The target was thioredoxin from Syntrophothermus.

Target sequence: MSAIIDVGTSEFVEEVLTSQLPVLVVFRAPWCGFCQLMNRVLEAIARDYDGRLKVVRVNADENRNLAAWYEVYAVPETILFVDGHEQQRITGYRERDELARMINRVIFHA

Starting binder, a 79-residue minibinder: ESENARVLKNGLDLLYGSNESLINKGRSEEEVRRVYENGVKRLYGMKRWKKLSEEEKASVEEKLRKLAERVVEKMKAAQ

A model of the two together, with the target as the first chain:
Amino acid sequence: MSAIIDVGTSEFVEEVLTSQLPVLVVFRAPWCGFCQLMNRVLEAIARDYDGRLKVVRVNADENRNLAAWYEVYAVPETILFVDGHEQQRITGYRERDELARMINRVIFHA
Amino acid sequence: ESENARVLKNGLDLLYGSNESLINKGRSEEEVRRVYENGVKRLYGMKRWKKLSEEEKASVEEKLRKLAERVVEKMKAAQ
């Protein structure tokens, strides 16, 4: 059963940039209602892609320098990393099928 | 020093200063180099980088050079 991992700046390089799996990184904040709604979407994605995708959440308020480095100005912000490179990003809440389509284009297009 | 330069330098410290930790944990030279190269590629594509003056760009690049030297020295010491 895949777990969604909450990651800060100190774990980001190890968990995201050196990951052998693609990593879906979601920047969020506790005050963000759409971020809360998106948790169920992320749980479904983590289940659907078990073994093929790592799902990570970053609290943008607690990791301001990391958010600034990736130019995250609004939450939720979803960034798909492959081999340490940002491949795609989406600003705002998205339903499962929309995220899955983005993920499939990146992961299975190769 | 502008806010753009400060943000970039802080990001370099947080992300690439931790490459020493990767070496301490036994990560391969290739993994460490990949992280560094990806970071350099990101830096030059950032909007904040493009807004820097030539003097500010030189200052950020000097910091990047110093970080790279520390990583290389650490890898040699770990051998």

All structures and effects on binding described here were computed predictions, not measurements.

The starting design served as the first template, the best design so far. The first variant combined N38T and K47L. Binder Asn38 had hydrogen-bonded to target His85 and the backbone of Asp83, while the backbone of binder Lys47 had bonded to target Glu71. The predicted consequence for complex formation was a large loss. The variant could not be placed reliably on the target, so neither mutation could be singled out.

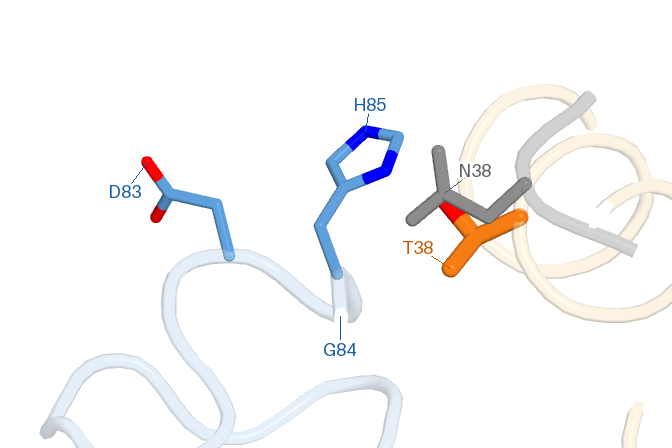
N38T laid onto the earlier pose, with the old side chain gray, the new one orange, and target Asp83, Gly84 and His85 blue. Dashes in these pictures mark polar contacts in a single prediction; the description keeps to bonds found in a majority of the models.

S18W replaced a serine in the binder's first helix that only grazed target Val13. Against the template, this variant was predicted to bind far better. Trp18 packed against target Phe12, Val13, Leu17, Leu66 and Trp69 and hydrogen-bonded to the backbone of Thr9. The indole probably filled a hydrophobic hollow that serine had left empty, with its NH finding a partner at the rim. This variant became the template.

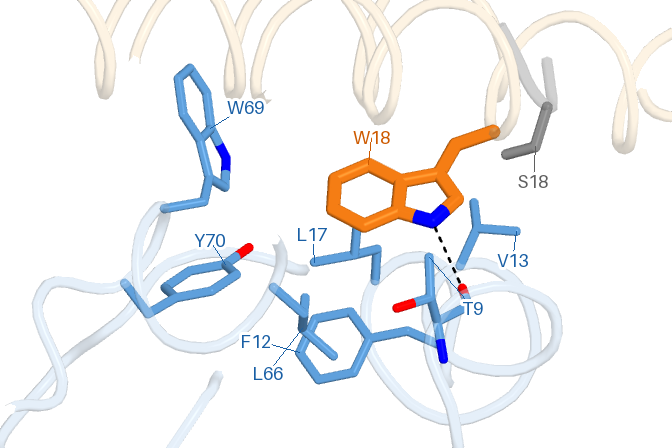
S18W among target Thr9, Phe12, Val13, Leu17, Leu66, Trp69 and Tyr70.

L14I was paired with R48Q. Binder Leu14 had rested on target Asn65 and Trp69, and Arg48, in the third helix, had brushed target Glu71 and Tyr73. The modelled outcome was essentially no change. Ile14 lay against target Thr9, Asn65 and Leu66, and Gln48 hydrogen-bonded to Tyr73, but binder Asn38 lost hold of target His85. The gains and losses may have cancelled, and the template stayed.

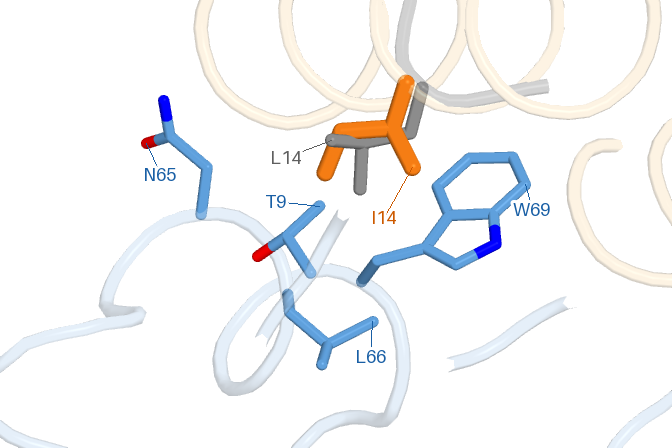
L14I beside target Thr9, Asn65, Leu66 and Trp69.

L14Y put an aromatic ring in place of the same leucine, next to target Asn65 and Trp69. The model estimated that this diminished binding. Tyr14 touched target Thr9 and Asn65 but no longer Trp69. A rigid, polar-tipped ring probably suited this spot less well than an aliphatic chain, and it was not kept.

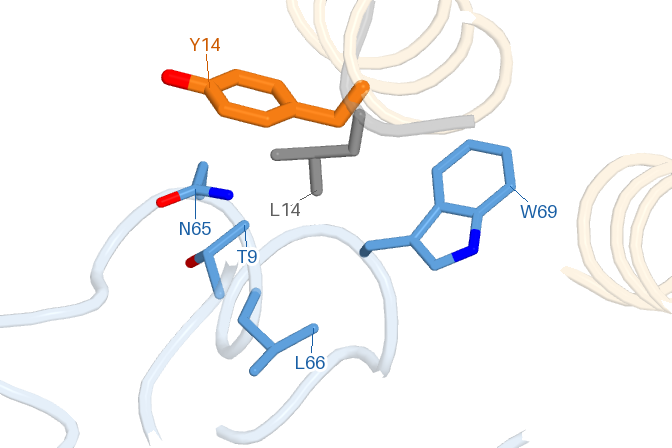
L14Y beside target Thr9, Asn65, Leu66 and Trp69.

G17S and A68G changed binder positions in the first and fourth helices, neither in steady contact with the target. Predicted complex formation showed no real difference. The new residues also stayed clear of the target, which probably explained the tolerance, although binder Leu14 slipped off target Trp69. The template was unchanged.

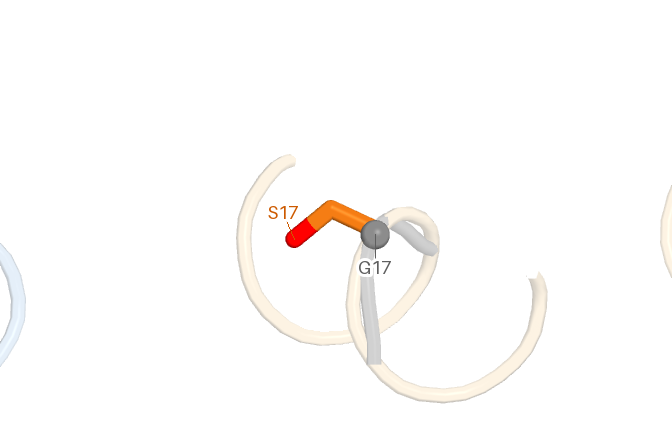
G17S, with no target residue near enough to be drawn.

L14I returned with M46S. Binder Leu14 had touched target Asn65 and Trp69, and Met46, in the loop after the second helix, had lain across target Trp69 and Glu71. Predicted binding was equivalent to the template's. Ser46 hardly reached Glu71, while Ile14 again met Thr9, Asn65 and Leu66, and binder Trp18 gained target Tyr70. Methionine's packing seemed dispensable, or was offset by these gains. Neither mutation was adopted here.

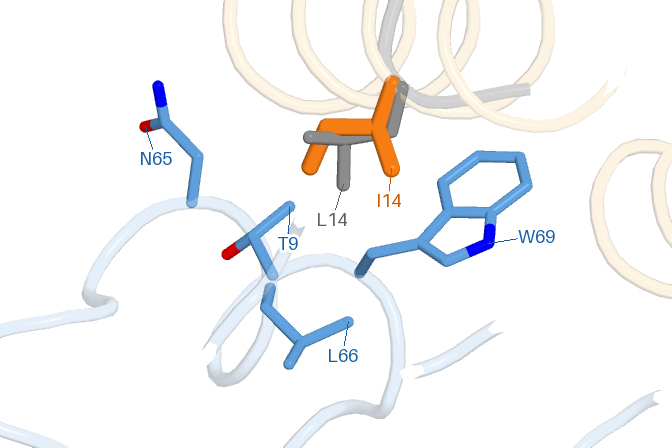
L14I, from the variant with M46S, near target Thr9, Asn65, Leu66 and Trp69.

L8M and L14M exchanged two first-helix leucines, Leu8 at the edge of target Trp69 and Leu14 against Asn65 and Trp69. The outcome for target engagement was predicted to be neutral. Met8 remained marginal, and Met14 spanned target Thr9, Asn65, Leu66 and Trp69, but binder Trp18 lost Trp69. Flexible methionine apparently fitted without adding much, so the template stood.

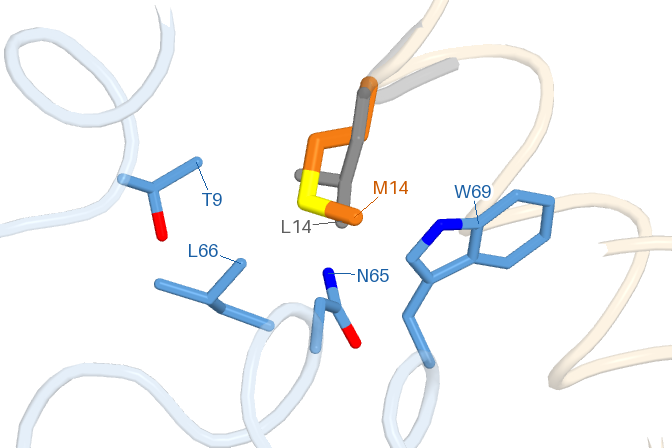
L14M beside target Thr9, Asn65, Leu66 and Trp69.

L14I was next combined with M46H, again replacing the binder leucine on target Asn65 and Trp69 and the methionine on Trp69 and Glu71. The model estimated that the pair boosted binding. His46 kept the packing and added hydrogen bonds to the backbone of target Ala68 and Trp69. Ile14 made its usual contacts, and binder Trp18 traded target Trp69 for Tyr70. An imidazole can both pack and bond to exposed backbone, and the earlier L14I variants had been neutral, so His46 was a plausible contributor, though it was never tried alone. Both mutations entered the template.

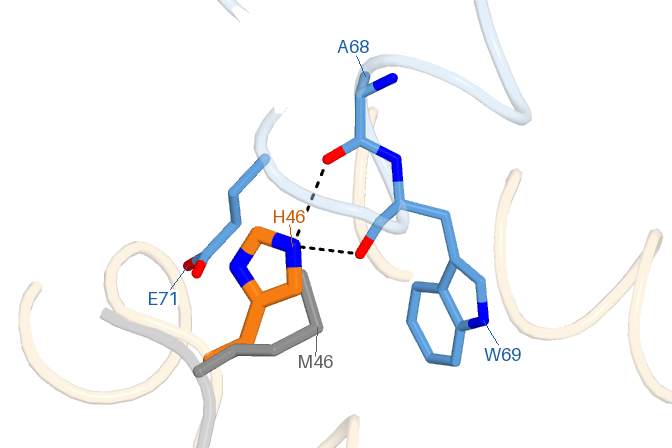
M46H against target Ala68, Trp69 and Glu71.

E31Y replaced a glutamate in the binder's second helix that had leaned on target Thr18. The computed effect on complex formation was a large loss. Tyr31 instead packed against and hydrogen-bonded to target Glu14, while binder Trp18 lost target Tyr70 and binder Leu22 lost target Thr18. The bulky ring may have pushed the binder out of position, and it was dropped.

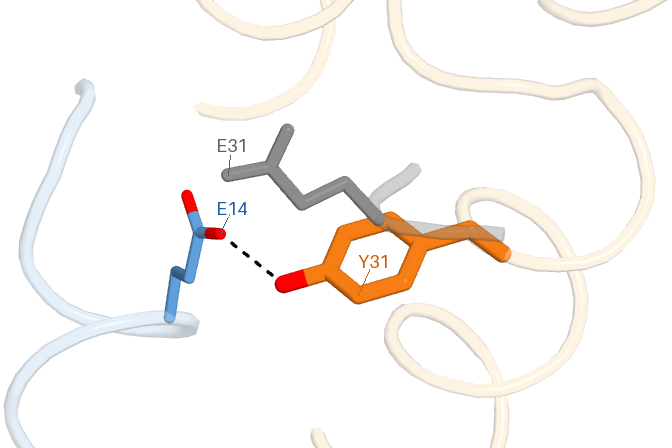
E31Y near target Glu14, with the old binder laid onto the new pose.

R42Q removed a second-helix arginine that had packed on target Trp69 and Tyr70 and formed a salt bridge with Glu86, close to the like charge of Arg89. The variant was predicted to be on a par with the template. Gln42 kept both aromatic contacts and bonded to the backbone of Trp69. Attraction to Glu86 and repulsion from Arg89 may have roughly balanced, leaving the charge worth little. Arg42 was retained.

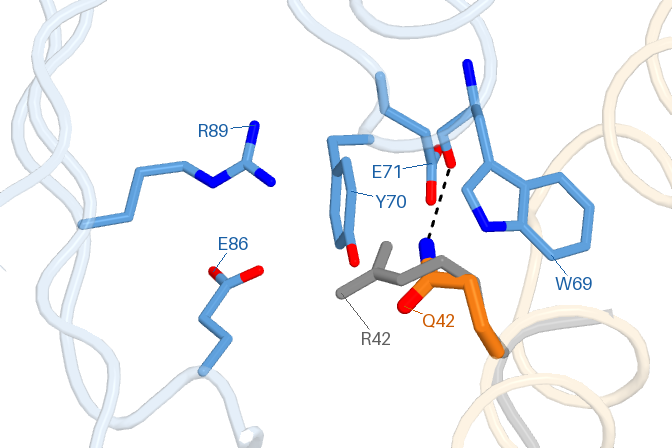
R42Q among target Trp69, Tyr70, Glu71, Glu86 and Arg89.

G11Y and V35M enlarged binder Gly11, which just reached target Trp69, and Val35, which sat on target Val13. The modelled outcome was a steep decline in engagement. Tyr11 packed on Trp69 and Met35 still met Val13, but binder Ile14, Trp18 and Leu22 lost target Leu66, Tyr70 and Thr18, respectively. Extra bulk at either site could have wedged the surfaces apart. Both mutations were discarded.

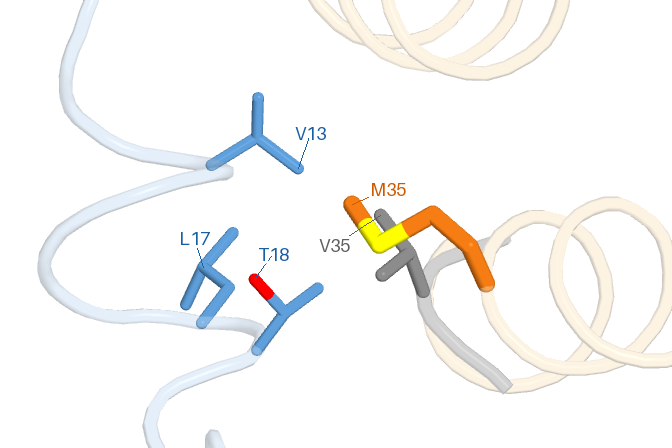
V35M near target Val13, Leu17 and Thr18.

R42V placed a short hydrophobic residue where the binder's arginine had contacted target Trp69, Tyr70 and Glu86. The model estimated that binding hardly changed. Val42 touched only Trp69, while binder Asn38 and Lys41 picked up target Gly84 and His85. As with glutamine, the salt bridge appeared unnecessary. The template was kept.

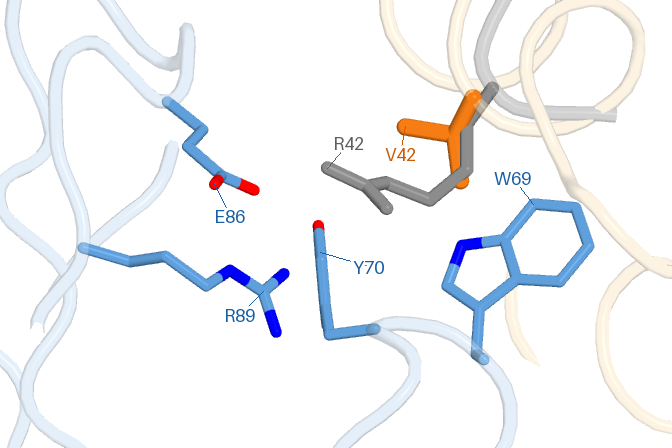
R42V near target Trp69, Tyr70, Glu86 and Arg89.

V35I and N38H altered neighbouring turns of the binder's second helix. Val35 had touched target Val13, and Asn38 by now only skimmed target Asp83, Gly84 and His85. Predicted complex formation suffered a large loss. Ile35 had no steady contact, and His38 lay on target Thr18, which binder Leu22 and Arg27 had left. This suggested that the helix had shifted, through either mutation or both, and the pair was rejected.

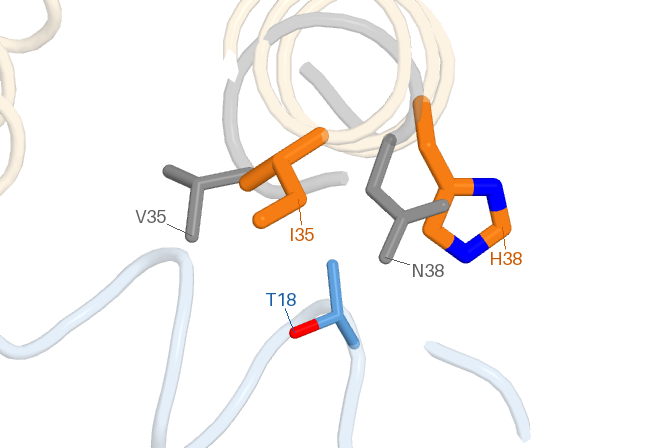
N38H and V35I near target Thr18, with the old binder laid onto the new pose.

G11L was tested with V35I, at the binder positions facing target Trp69 and Val13. Relative to the template, predicted binding was far worse. Leu11 reached target Asn65, Ala68 and Trp69, and Ile35 reached Val13, Leu17 and Thr18, but binder Leu8, Asn10 and Ile14 each lost a contact. The new contacts may have reflected crowding rather than fit, though the two positions were not separated. Gly11 and Val35 remained.

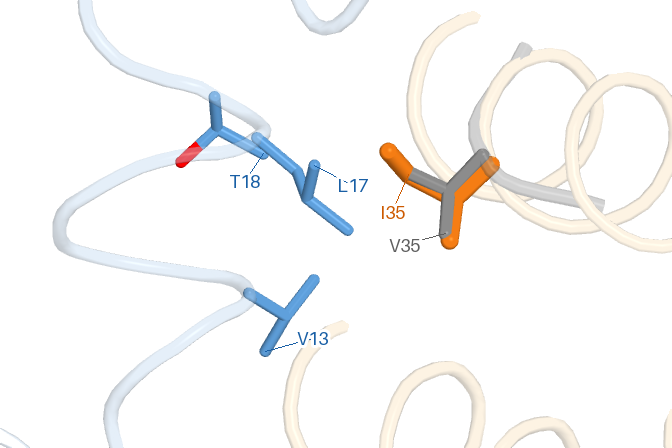
V35I against target Val13, Leu17 and Thr18.

R48L replaced a binder arginine that lightly touched target Tyr73. The expected outcome for engagement was no appreciable change. Leu48 made no lasting contact, consistent with a peripheral position that contributed little. It was not carried forward.

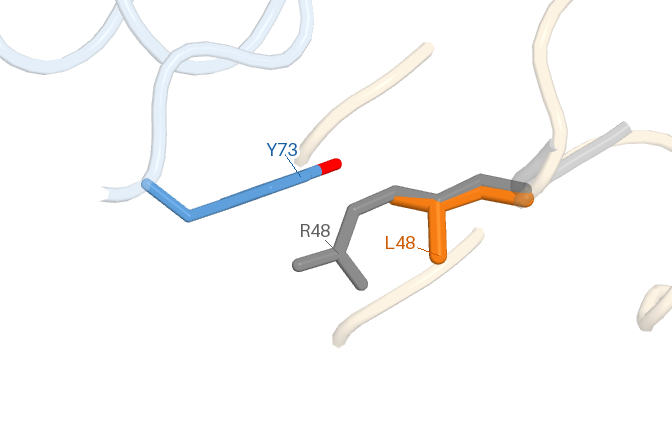
R48L near target Tyr73.

N10K was combined with H46L. Binder Asn10 had rested on target Asn65, and His46 had bonded to the backbone of target Ala68 and Trp69 while packing on Trp69 and Glu71. The model estimated that the pair weakened binding. Both new residues kept the packing, but leucine could not supply the hydrogen bonds, and binder Ile14 lost target Leu66. This fitted a role for the histidine's polar ring, although N10K could also have contributed. The template stayed.

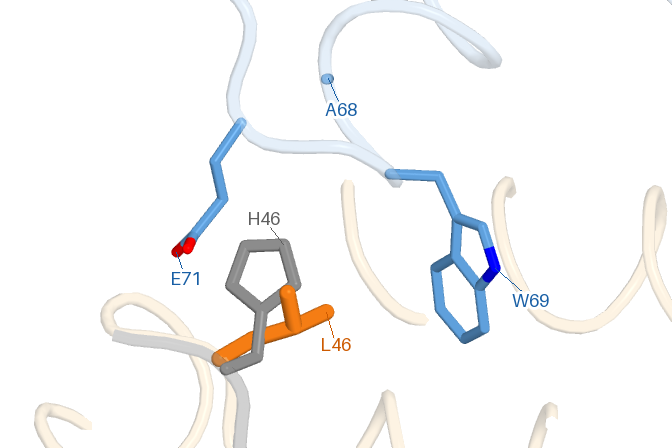
H46L beside target Ala68, Trp69 and Glu71.

W18E and K25R changed the binder tryptophan lodged among target Thr9, Phe12, Val13, Leu17, Leu66 and Tyr70, and a lysine salt-bridged to target Glu14. The predicted consequence for the complex was a large loss. Glu18 touched only Val13 and Leu17, and Arg25 scarcely met Glu14. Swapping the indole for a charge in a hydrophobic hollow was the likely cause, given the S18W result, but K25R was not isolated. Neither was kept.

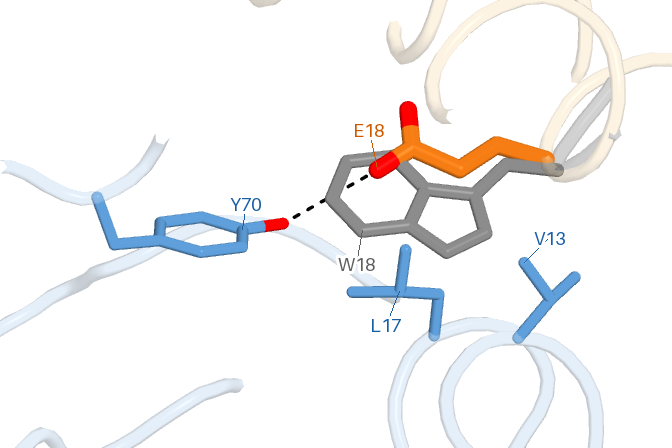
W18E near target Val13, Leu17 and Tyr70, with the old binder laid onto the new pose.

R34Y replaced a second-helix arginine in faint contact with target Leu17 and Asp83. The variant was computed to bind far worse than the template. Tyr34 found no steady partner, and binder Arg27 lost its hydrogen bond to target Thr18. These small contact changes did not explain so large a drop. Arg34 was retained.

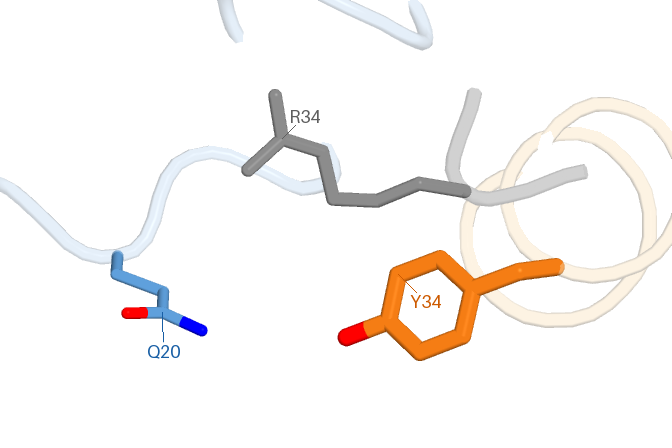
R34Y near target Gln20, with the old binder laid onto the new pose.

N4D and E31V changed binder Asn4, which had no steady target contact, and Glu31, which lay on target Thr18. The modelled outcome for engagement was about the same as before. Asp4 stayed clear of the target, Val31 only grazed Thr18, and the salt bridge from binder Lys25 to target Glu14 disappeared. Position 31 thus seemed not to need its charge, suggesting that tyrosine's size had been the problem. The template stood.

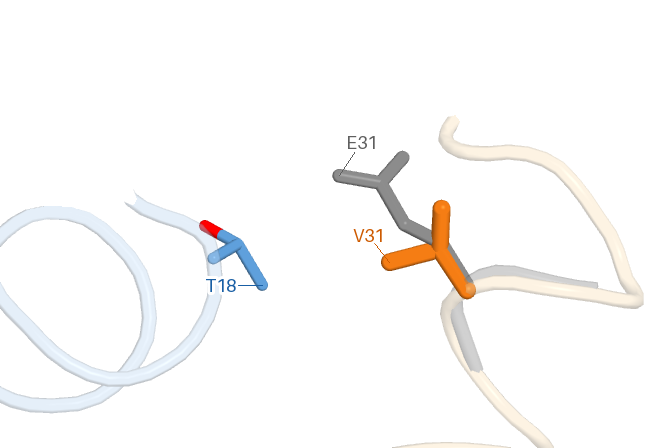
E31V near target Thr18.

The best design overall carried L14I, S18W and M46H. It had a confidently modelled interface and was predicted to bind far better than the starting design.

Final sequence: ESENARVLKNGLDILYGWNESLINKGRSEEEVRRVYENGVKRLYGHKRWKKLSEEEKASVEEKLRKLAERVVEKMKAAQ

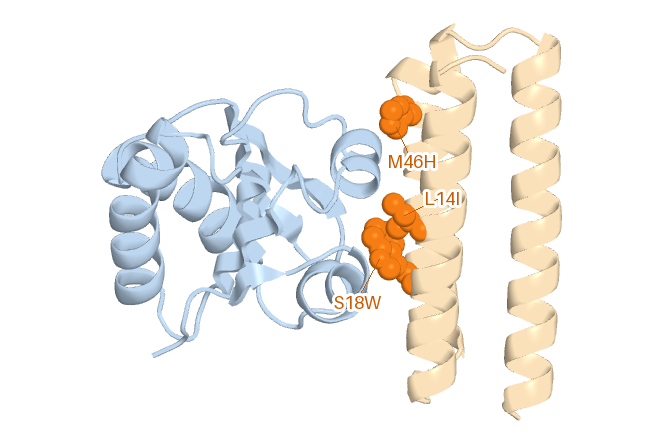
The final complex, with the target pale blue, the binder pale orange, and the side chains that differ from the start as orange spheres.

For this target, the predictions favored above all a tryptophan at binder position 18, filling the hydrophobic hollow lined by target Phe12, Val13, Leu17, Leu66 and Tyr70 and bonding to the backbone of Thr9. Beside it, position 14 suited leucine, isoleucine or methionine rather than tyrosine. At position 46 they favored histidine, in combination with Ile14, packing on target Trp69 and Glu71 while bonding to the backbone of Ala68 and Trp69. Binder Val7, Leu8, Leu22 and Val35 supplied further hydrophobic contacts. Positions 42 and 48 were permissive, and the salt bridges to target Glu14 and Glu86 appeared dispensable.

The predictions disfavored tyrosine at binder positions 31 and 34. They also disfavored every variant that put a charge at position 18, enlarged Gly11 or Val35, or replaced Asn38, although each of those carried two mutations. Added bulk was predicted to help where it filled the hollow, while elsewhere new contacts often came at the expense of existing ones.